Fitting a small helical binder to an antitoxin surface

A helical surface that mixes hydrophobic and charged side chains poses a double problem: a binder must shield the nonpolar parts from water without stranding a charge out of reach of solvent or a partner. The target here, the antitoxin subunit of a toxin-antitoxin system from Gammaproteobacteria, presented such a surface to a 63-residue minibinder. Nothing was measured in a laboratory; every structure and every outcome was computed.

Target sequence: MRPLDDLLDECELHILAIHEAMLRCPQPLTVSHFATRNPDLIAALDQFAYRFAKLQDTMSVQLFRRFALDALHEPVESMPVIDILNLLERYRYLPSTLRWQEIREIRNQITHEYCMDHGELIETLGIAFGMVAEMFGIVTTLKKAVSPLIKTPD

Starting binder sequence: MSEKKKENKKLIDLMEKIADVIEENGKSDPEKLEKAIEEIAKEADNEKMYQILLPFAKVLLSR

Predicted structure:
């Protein structure tokens, strides 16, 4: 299992890559942007979708479990992911397990239906942009929670 | 690579500062909050970093 600090650093790298991709997208994104093939827009959306999925996967599969082990001392080595989500919600580190599952659903939509109707894609991406801020908030909360455990004097 | 890593860390730190200022002050004085956010964003090392911080702050404020 990877160190907690490495997992936090990886999540932060995914967050930064997501924001770089968002910067490369027109604001607002409209159907007319898809009227002709635009390789730069395609590349930005591919980067966004890939990094959104990597962030959500890394948090769900590795970060939450390692945090529960290291910071909460909970016996979660073999616990199903859903039970880990419920545990973190009970501790108030995850605002809502239901909301997290909604984020996972958006992750699945943007990675599996990339070529779908452009109106639906634009709407789904708009929702996903807001969810990035939610995931950043969770990462920050976990990072602050472990700072006293590895904190060095100033 | 080491310089890129330092830049990444700086951007994360500034994003965290913006999030903290918004959480601590809420929206009771929007003009003062917006000025505080702009002061943090001006700590950016380059224009690209600055252009990431402002939309990020807007997303947080709209929530």
């Amino acid at each position: 299992m990877r160190p907690l600090d490495d997992l936090l650093d990886e999540c932060e790298l995914h967050i930064l890559a997501i924001h770089e991709a968002m910067l490369r997208c027109p604001q607002p994104l409209t159907v007319s942007h898809f009227a002709t093939r635009n390789p730069d827009l395609i590349a930005a959306l591919d980067q966004f979708a890939y990094r959104f999925a990597k962030l959500q996967d890394t948090m769900s599969v590795q970060l939450f479990r390692r945090f529960a082990l290291d910071a909460l001392h909970e016996p979660v080595e073999s616990m199903p992911v859903i039970d880990i989500l419920n545990l973190l919600e009970r501790y108030r580190y995850l605002p809502s397990t239901l909301r997290w599952q909604e984020i996972r659903e958006i992750r699945n939509q943007i990675t599996h239906e990339y070529c779908m109707d452009h109106g639906e894609l634009i709407e789904t991406l708009g929702i996903a942009f807001g969810m990035v801020a939610e995931m950043f908030g969770i990462v920050t909360t976990l990072k602050k929670a472990v700072s006293p455990l590895i904190k060095t004097p100033d | 690579m080491s310089e890129k890593k330092k830049e990444n860390k700086k951007l994360i730190d500034l994003m965290e500062k913006i999030a903290d200022v918004i959480e601590e002050n809420g929206k009771s004085d929007p003009e003062k909050l917006e000025k505080a956010i702009e002061e943090i964003a001006k700590e950016a090392d380059n224009e690209k970093m600055y252009q990431i911080l402002l939309p990020f702050a807007k997303v947080l404020l709209s929530r």

The binder used its first and third helices to cover the target's Leu16, His19, Leu23, Ala133 and Phe136. Around these, its Lys4 and Lys48 formed salt bridges with the target's Glu20, while its Glu16 and Asp20 paired with the target's Lys143 and Lys144, respectively. Each variant carried one change to the parent, meaning the best design up to that point.

Judged against the parent, the L60D variant's predicted hold on the target was far looser. Leu60, late in the binder's third helix, had rested on the target's Ala133, and with aspartate there the complex could no longer be modelled reliably. A carboxylate is costly to strip of water, and an alanine methyl group offers nothing in return, which may explain the loss.

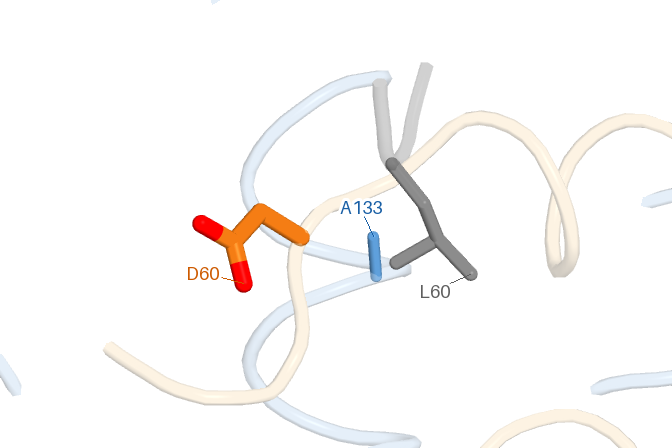
L60D beside the target's Ala133, with the old side chain gray, the new one orange and target residues blue, as in all the close-ups. The close-ups each come from a single predicted structure, whose polar contacts are dashed; the description keeps to bonds found in a majority of the models.

As a result of K48L, predicted affinity was neither gained nor lost. Lys48, in the third helix, had lain against the target's Glu20 and formed a salt bridge with it, whereas leucine only grazed the target's Leu23. Exposed ion pairs often contribute little because water competes for both charges, and this one seemed dispensable. The parent kept its lysine.

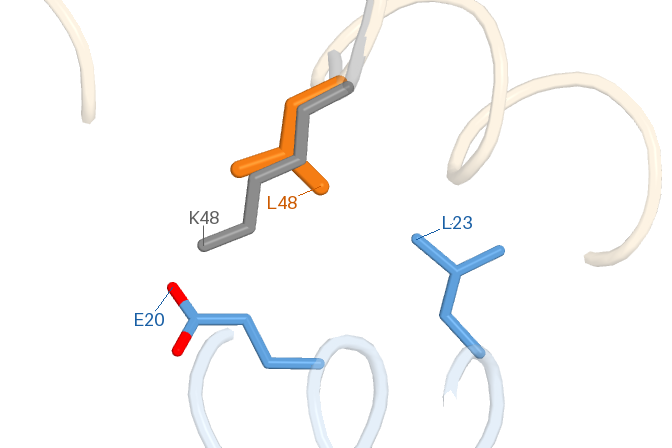
K48L with the target's Glu20 and Leu23.

When M15Y was introduced, predicted binding weakened sharply. Met15, in the first helix, had fitted against the target's His19 and Phe136, but the tyrosine variant yielded no trustworthy arrangement of the two proteins. Methionine can bend to suit a gap between rings, and a broad, rigid phenol probably could not use the same space.

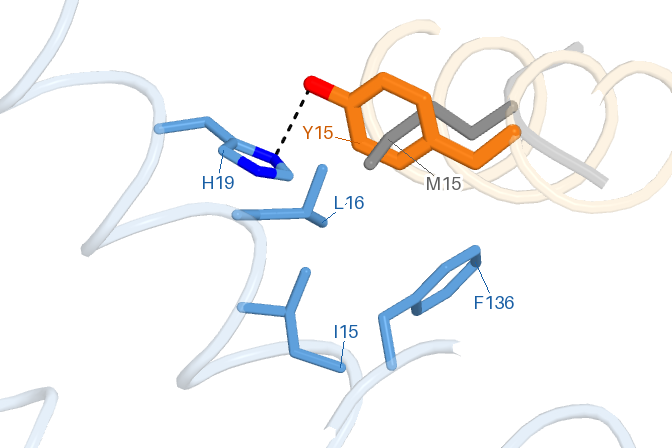
M15Y with the target's Ile15, Leu16, His19 and Phe136.

Upon R63H, the complex was predicted to form about as readily as before. The binder's last residue, in a loop beyond the third helix, exchanged contacts with the target's Ala133 and Glu134 for contact with its Gly130. A chain end can often settle in several ways at little cost, and the change was not kept.

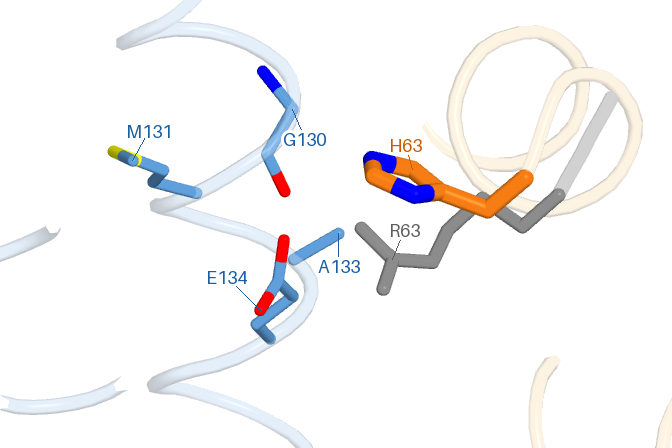
R63H with the target's Gly130, Met131, Ala133 and Glu134.

The F56P variant's computed grip was much looser than the parent's. Phe56, in the third helix, had met the target's His19 and Phe136; with proline, the binder's placement became too uncertain to read contacts from. The change removed an aromatic ring and a backbone hydrogen-bond donor, directly after the binder's own Pro55, so lost packing and a distorted helix were both plausible causes.

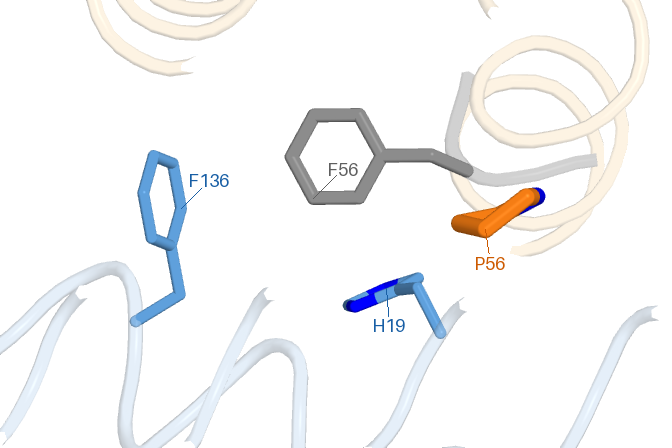
F56P, with the variant laid onto the parent's pose, beside the target's His19 and Phe136.

L11M brought neither a gain nor a loss in predicted affinity. Methionine, like leucine, reached from the first helix to the target's Leu16, and the binder's Ile52 picked up a contact with the target's Glu20. Either nonpolar side chain apparently served, and Leu11 stayed.

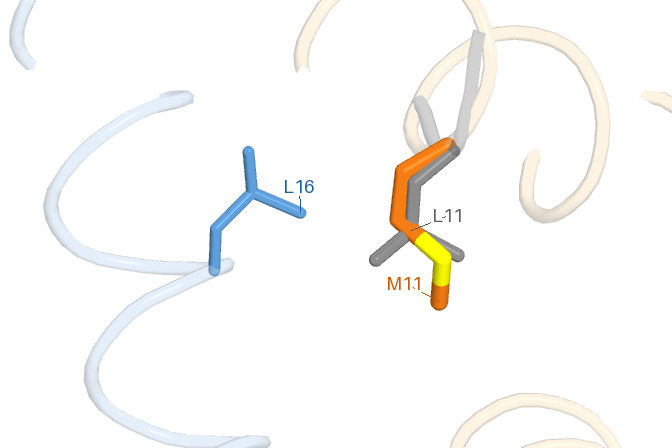
L11M beside the target's Leu16.

With I52K in the binder, modelled binding weakened. Ile52, in the third helix, had leaned on the target's His19, while lysine turned to form a salt bridge with the target's Glu20. The binder's Lys48 lost its close packing with that glutamate, and its Pro55 came against the target's Leu23. The new ion pair, to a residue that already had lysine partners, seemingly did not repay the loss of nonpolar cover over the histidine.

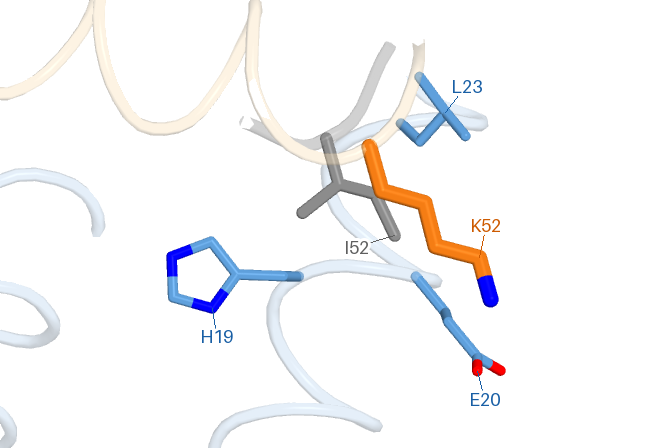
I52K with the target's His19, Glu20 and Leu23.

Upon A19L, the complex was predicted to form more readily. Ala19, in the binder's first helix, had made no lasting contact, but leucine reached the target's Phe136 and Thr140. The third helix also gained contacts: Lys48 with the target's Leu23, Phe56 with its Ala133, and Val59 with its Phe129. The binder's Met15, meanwhile, left the target's His19. The longer side chain probably filled an empty space and helped seat both helices. This variant became the parent.

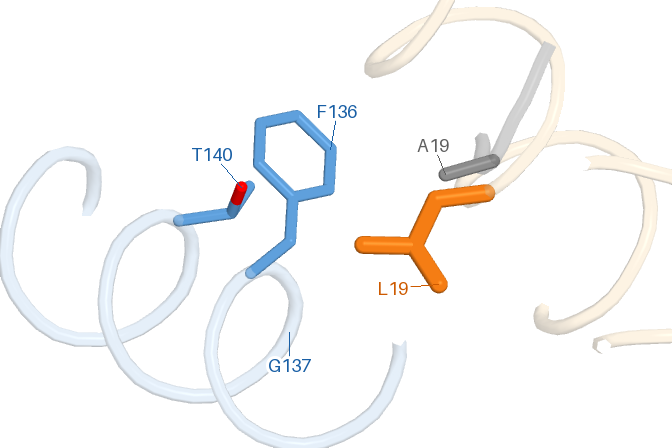
A19L with the target's Phe136, Gly137 and Thr140.

Against this new parent, the F56M variant's predicted hold was far looser. Methionine still touched the target's His19 and Phe136 but missed Ala133, and the binder's Lys48 and Val59 lost their contacts with the target's Leu23 and Phe129. Since methionine suits a helix well, this result suggested that the flat ring itself mattered. Touching the same neighbours need not mean filling the space between them equally well.

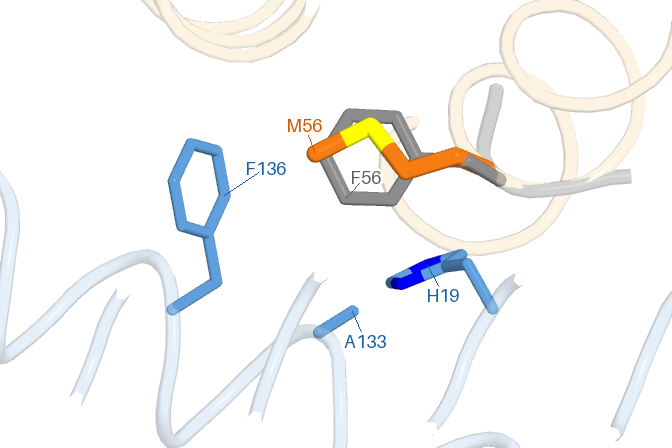
F56M with the target's His19, Ala133 and Phe136.

After L19Y, computed affinity was essentially unchanged. Tyrosine kept the contact with the target's Phe136 and lay over Gly137 in place of Thr140. Glycine has no side chain and can leave room for a ring, so this spot seemed to accept bulk of more than one shape. Leu19 remained in the parent.

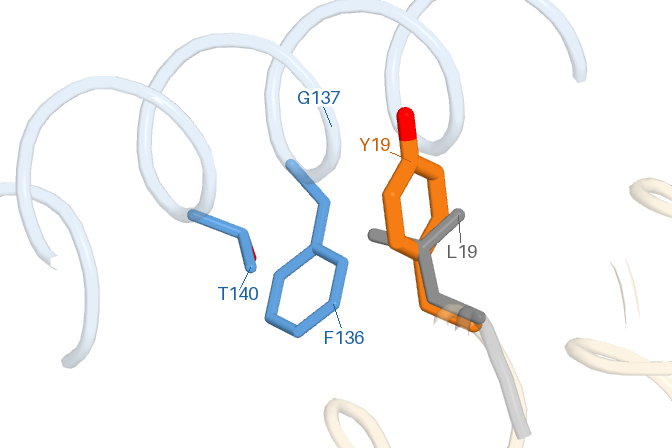
L19Y with the target's Phe136, Gly137 and Thr140.

Introducing L11H weakened predicted binding. Histidine still met the target's Leu16, and the binder's Met15 regained the target's His19, so the contacts alone did not explain the decline. Given that methionine had been tolerated here, the likely trouble was setting a polar imidazole against a purely hydrocarbon side chain.

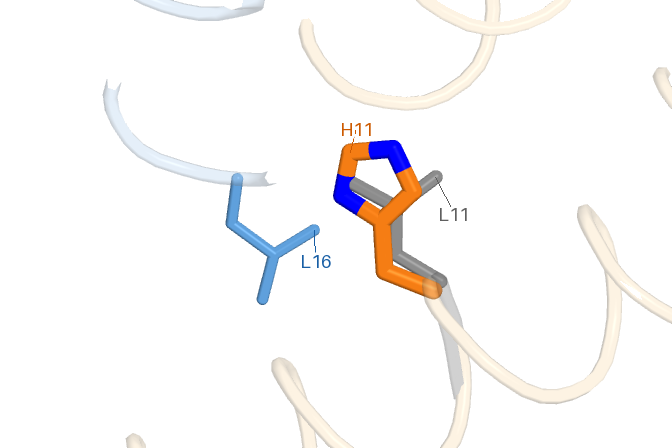
L11H beside the target's Leu16.

Upon L60F, the modelled complex formed less readily. In this parent Leu60 only brushed the target's Ala133, and phenylalanine pressed against it more fully, so more contact did not mean a better design. Together with the aspartate result, this suggested a position suited to a nonpolar side chain of moderate size, perhaps partly for the sake of the binder's own fold.

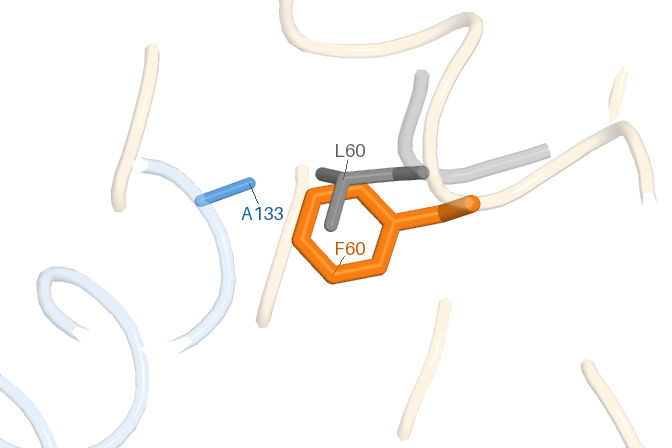
L60F beside the target's Ala133.

The F56Y variant's predicted hold was neither firmer nor looser than the parent's. Tyrosine stayed against the target's His19 and Phe136, though not Ala133; the binder's Met15 returned to His19, and its Leu19 slipped off Phe136. Both tyrosine and methionine had given up Ala133, yet only methionine had fared badly, which pointed to the aromatic ring as the important feature. Phe56 was retained.

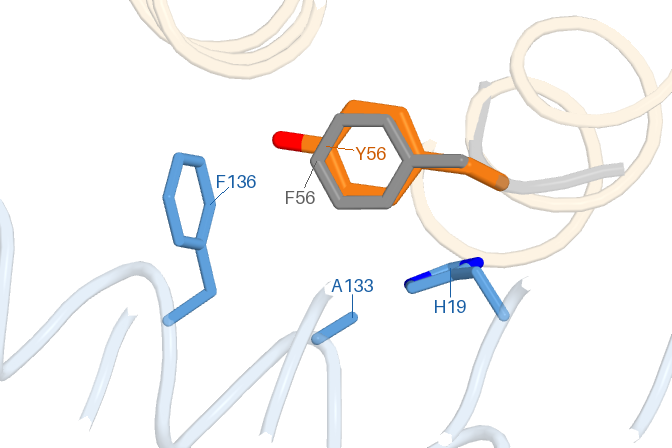
F56Y with the target's His19, Ala133 and Phe136.

Q51F left predicted affinity about where it was. Gln51, in the third helix, made only glancing contact with the target's Leu23 in this parent, and phenylalanine did no more. A hydrophobic group earns little unless it is actually buried, and this one probably remained largely exposed.

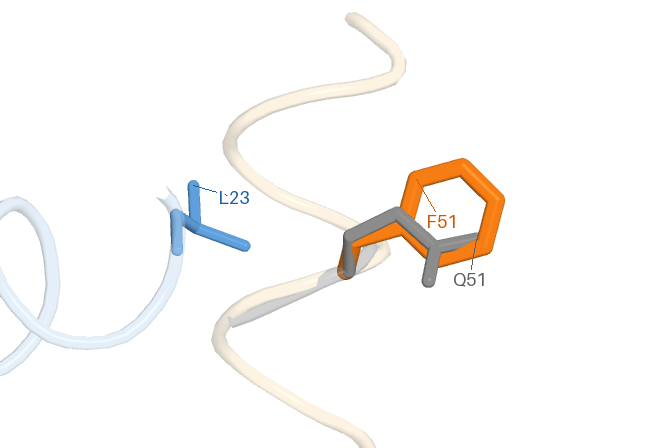
Q51F beside the target's Leu23.

With Q51M, binding was likewise expected to stay about the same. Methionine, for all its flexibility, also just skimmed the target's Leu23. Amide, ring and thioether had now performed alike, as would suit a position on the rim of the interface, and the glutamine stayed.

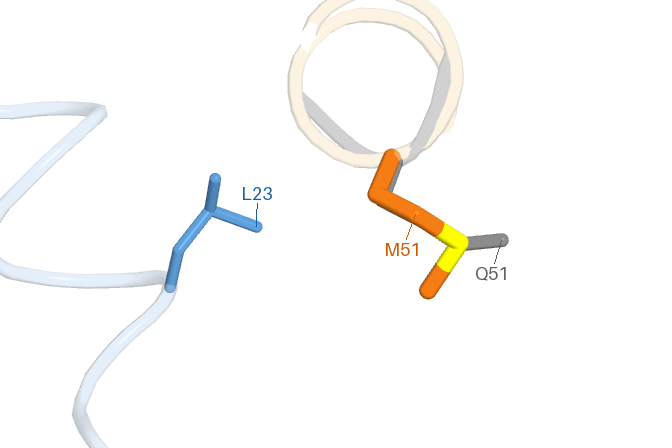
Q51M beside the target's Leu23.

Upon K4R, the complex was predicted to form as readily as the parent's. Lys4, near the start of the first helix, had paired with the target's Glu20, but arginine found no steady partner despite its positive charge. The binder's Lys48 also drew away from the target's Leu23. This salt bridge, too, appeared to carry little weight, and the change was not adopted.

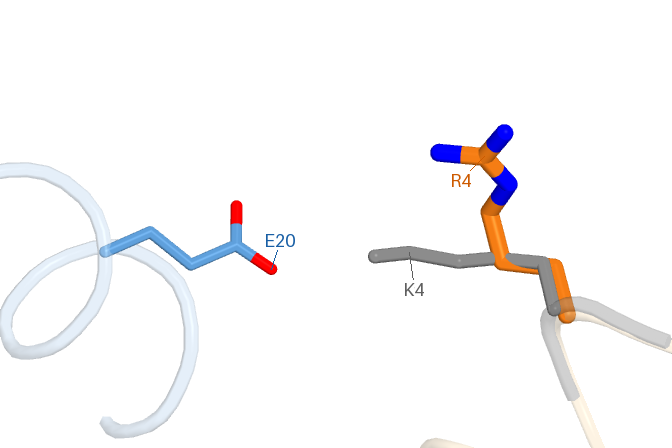
K4R beside the target's Glu20.

Judged against the parent, the P55L variant's predicted hold was firmer. Pro55, in the third helix, had touched the target's Phe129, and leucine spanned both Phe129 and Leu23. The binder's Gln51 closed in on Leu23 as its Lys48 moved off. Leucine probably buried more nonpolar surface, and restoring a backbone hydrogen-bond donor may also have steadied the helix; the variant could not separate these effects. The change was kept.

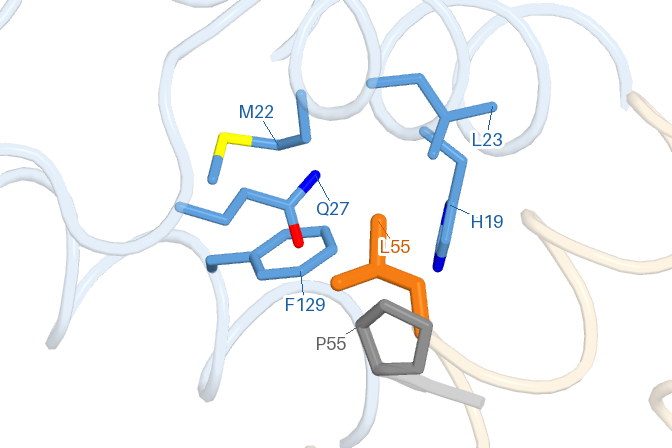
P55L with the target's His19, Met22, Leu23, Gln27 and Phe129.

The best design overall therefore carried A19L and P55L. It was predicted to bind far better than the starting binder, and its interface was modelled with confidence.

Final binder sequence: MSEKKKENKKLIDLMEKILDVIEENGKSDPEKLEKAIEEIAKEADNEKMYQILLLFAKVLLSR

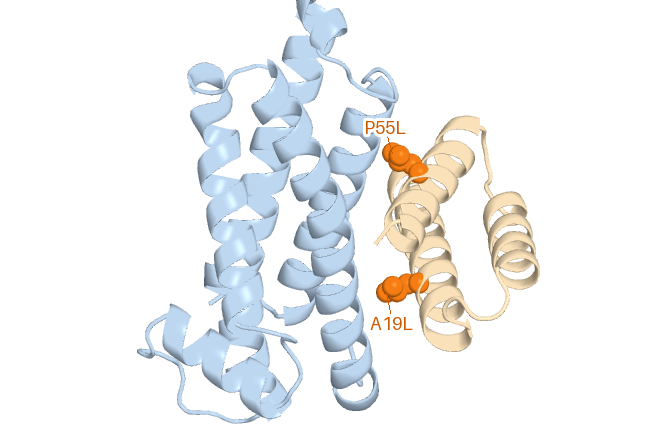
The whole final complex, with the target pale blue, the binder pale orange and the side chains that differ from the start as orange spheres.

For this target, the predictions favored broad, well-fitted nonpolar cover. At the centre, against the target's His19 and Phe136, they favored an aromatic ring at binder position 56, flanked by methionine over tyrosine at 15 and isoleucine over lysine at 52. They favored extending that cover with leucine or tyrosine at binder position 19, beside the target's Phe136, and with leucine at 55, between the target's Leu23 and Phe129. Binder position 11 did best with leucine or methionine against the target's Leu16, and position 60 with leucine.

Binder positions 4, 48, 51 and 63 tolerated the replacements tried, and neither original salt bridge to the target's Glu20 seemed essential on its own; those to its Lys143 and Lys144 went untested. The things to avoid, by these predictions, were charged or polar groups at binder positions 11, 52 and 60, bulky rings at 15 and 60, proline at 55 or 56, and giving up the ring at 56.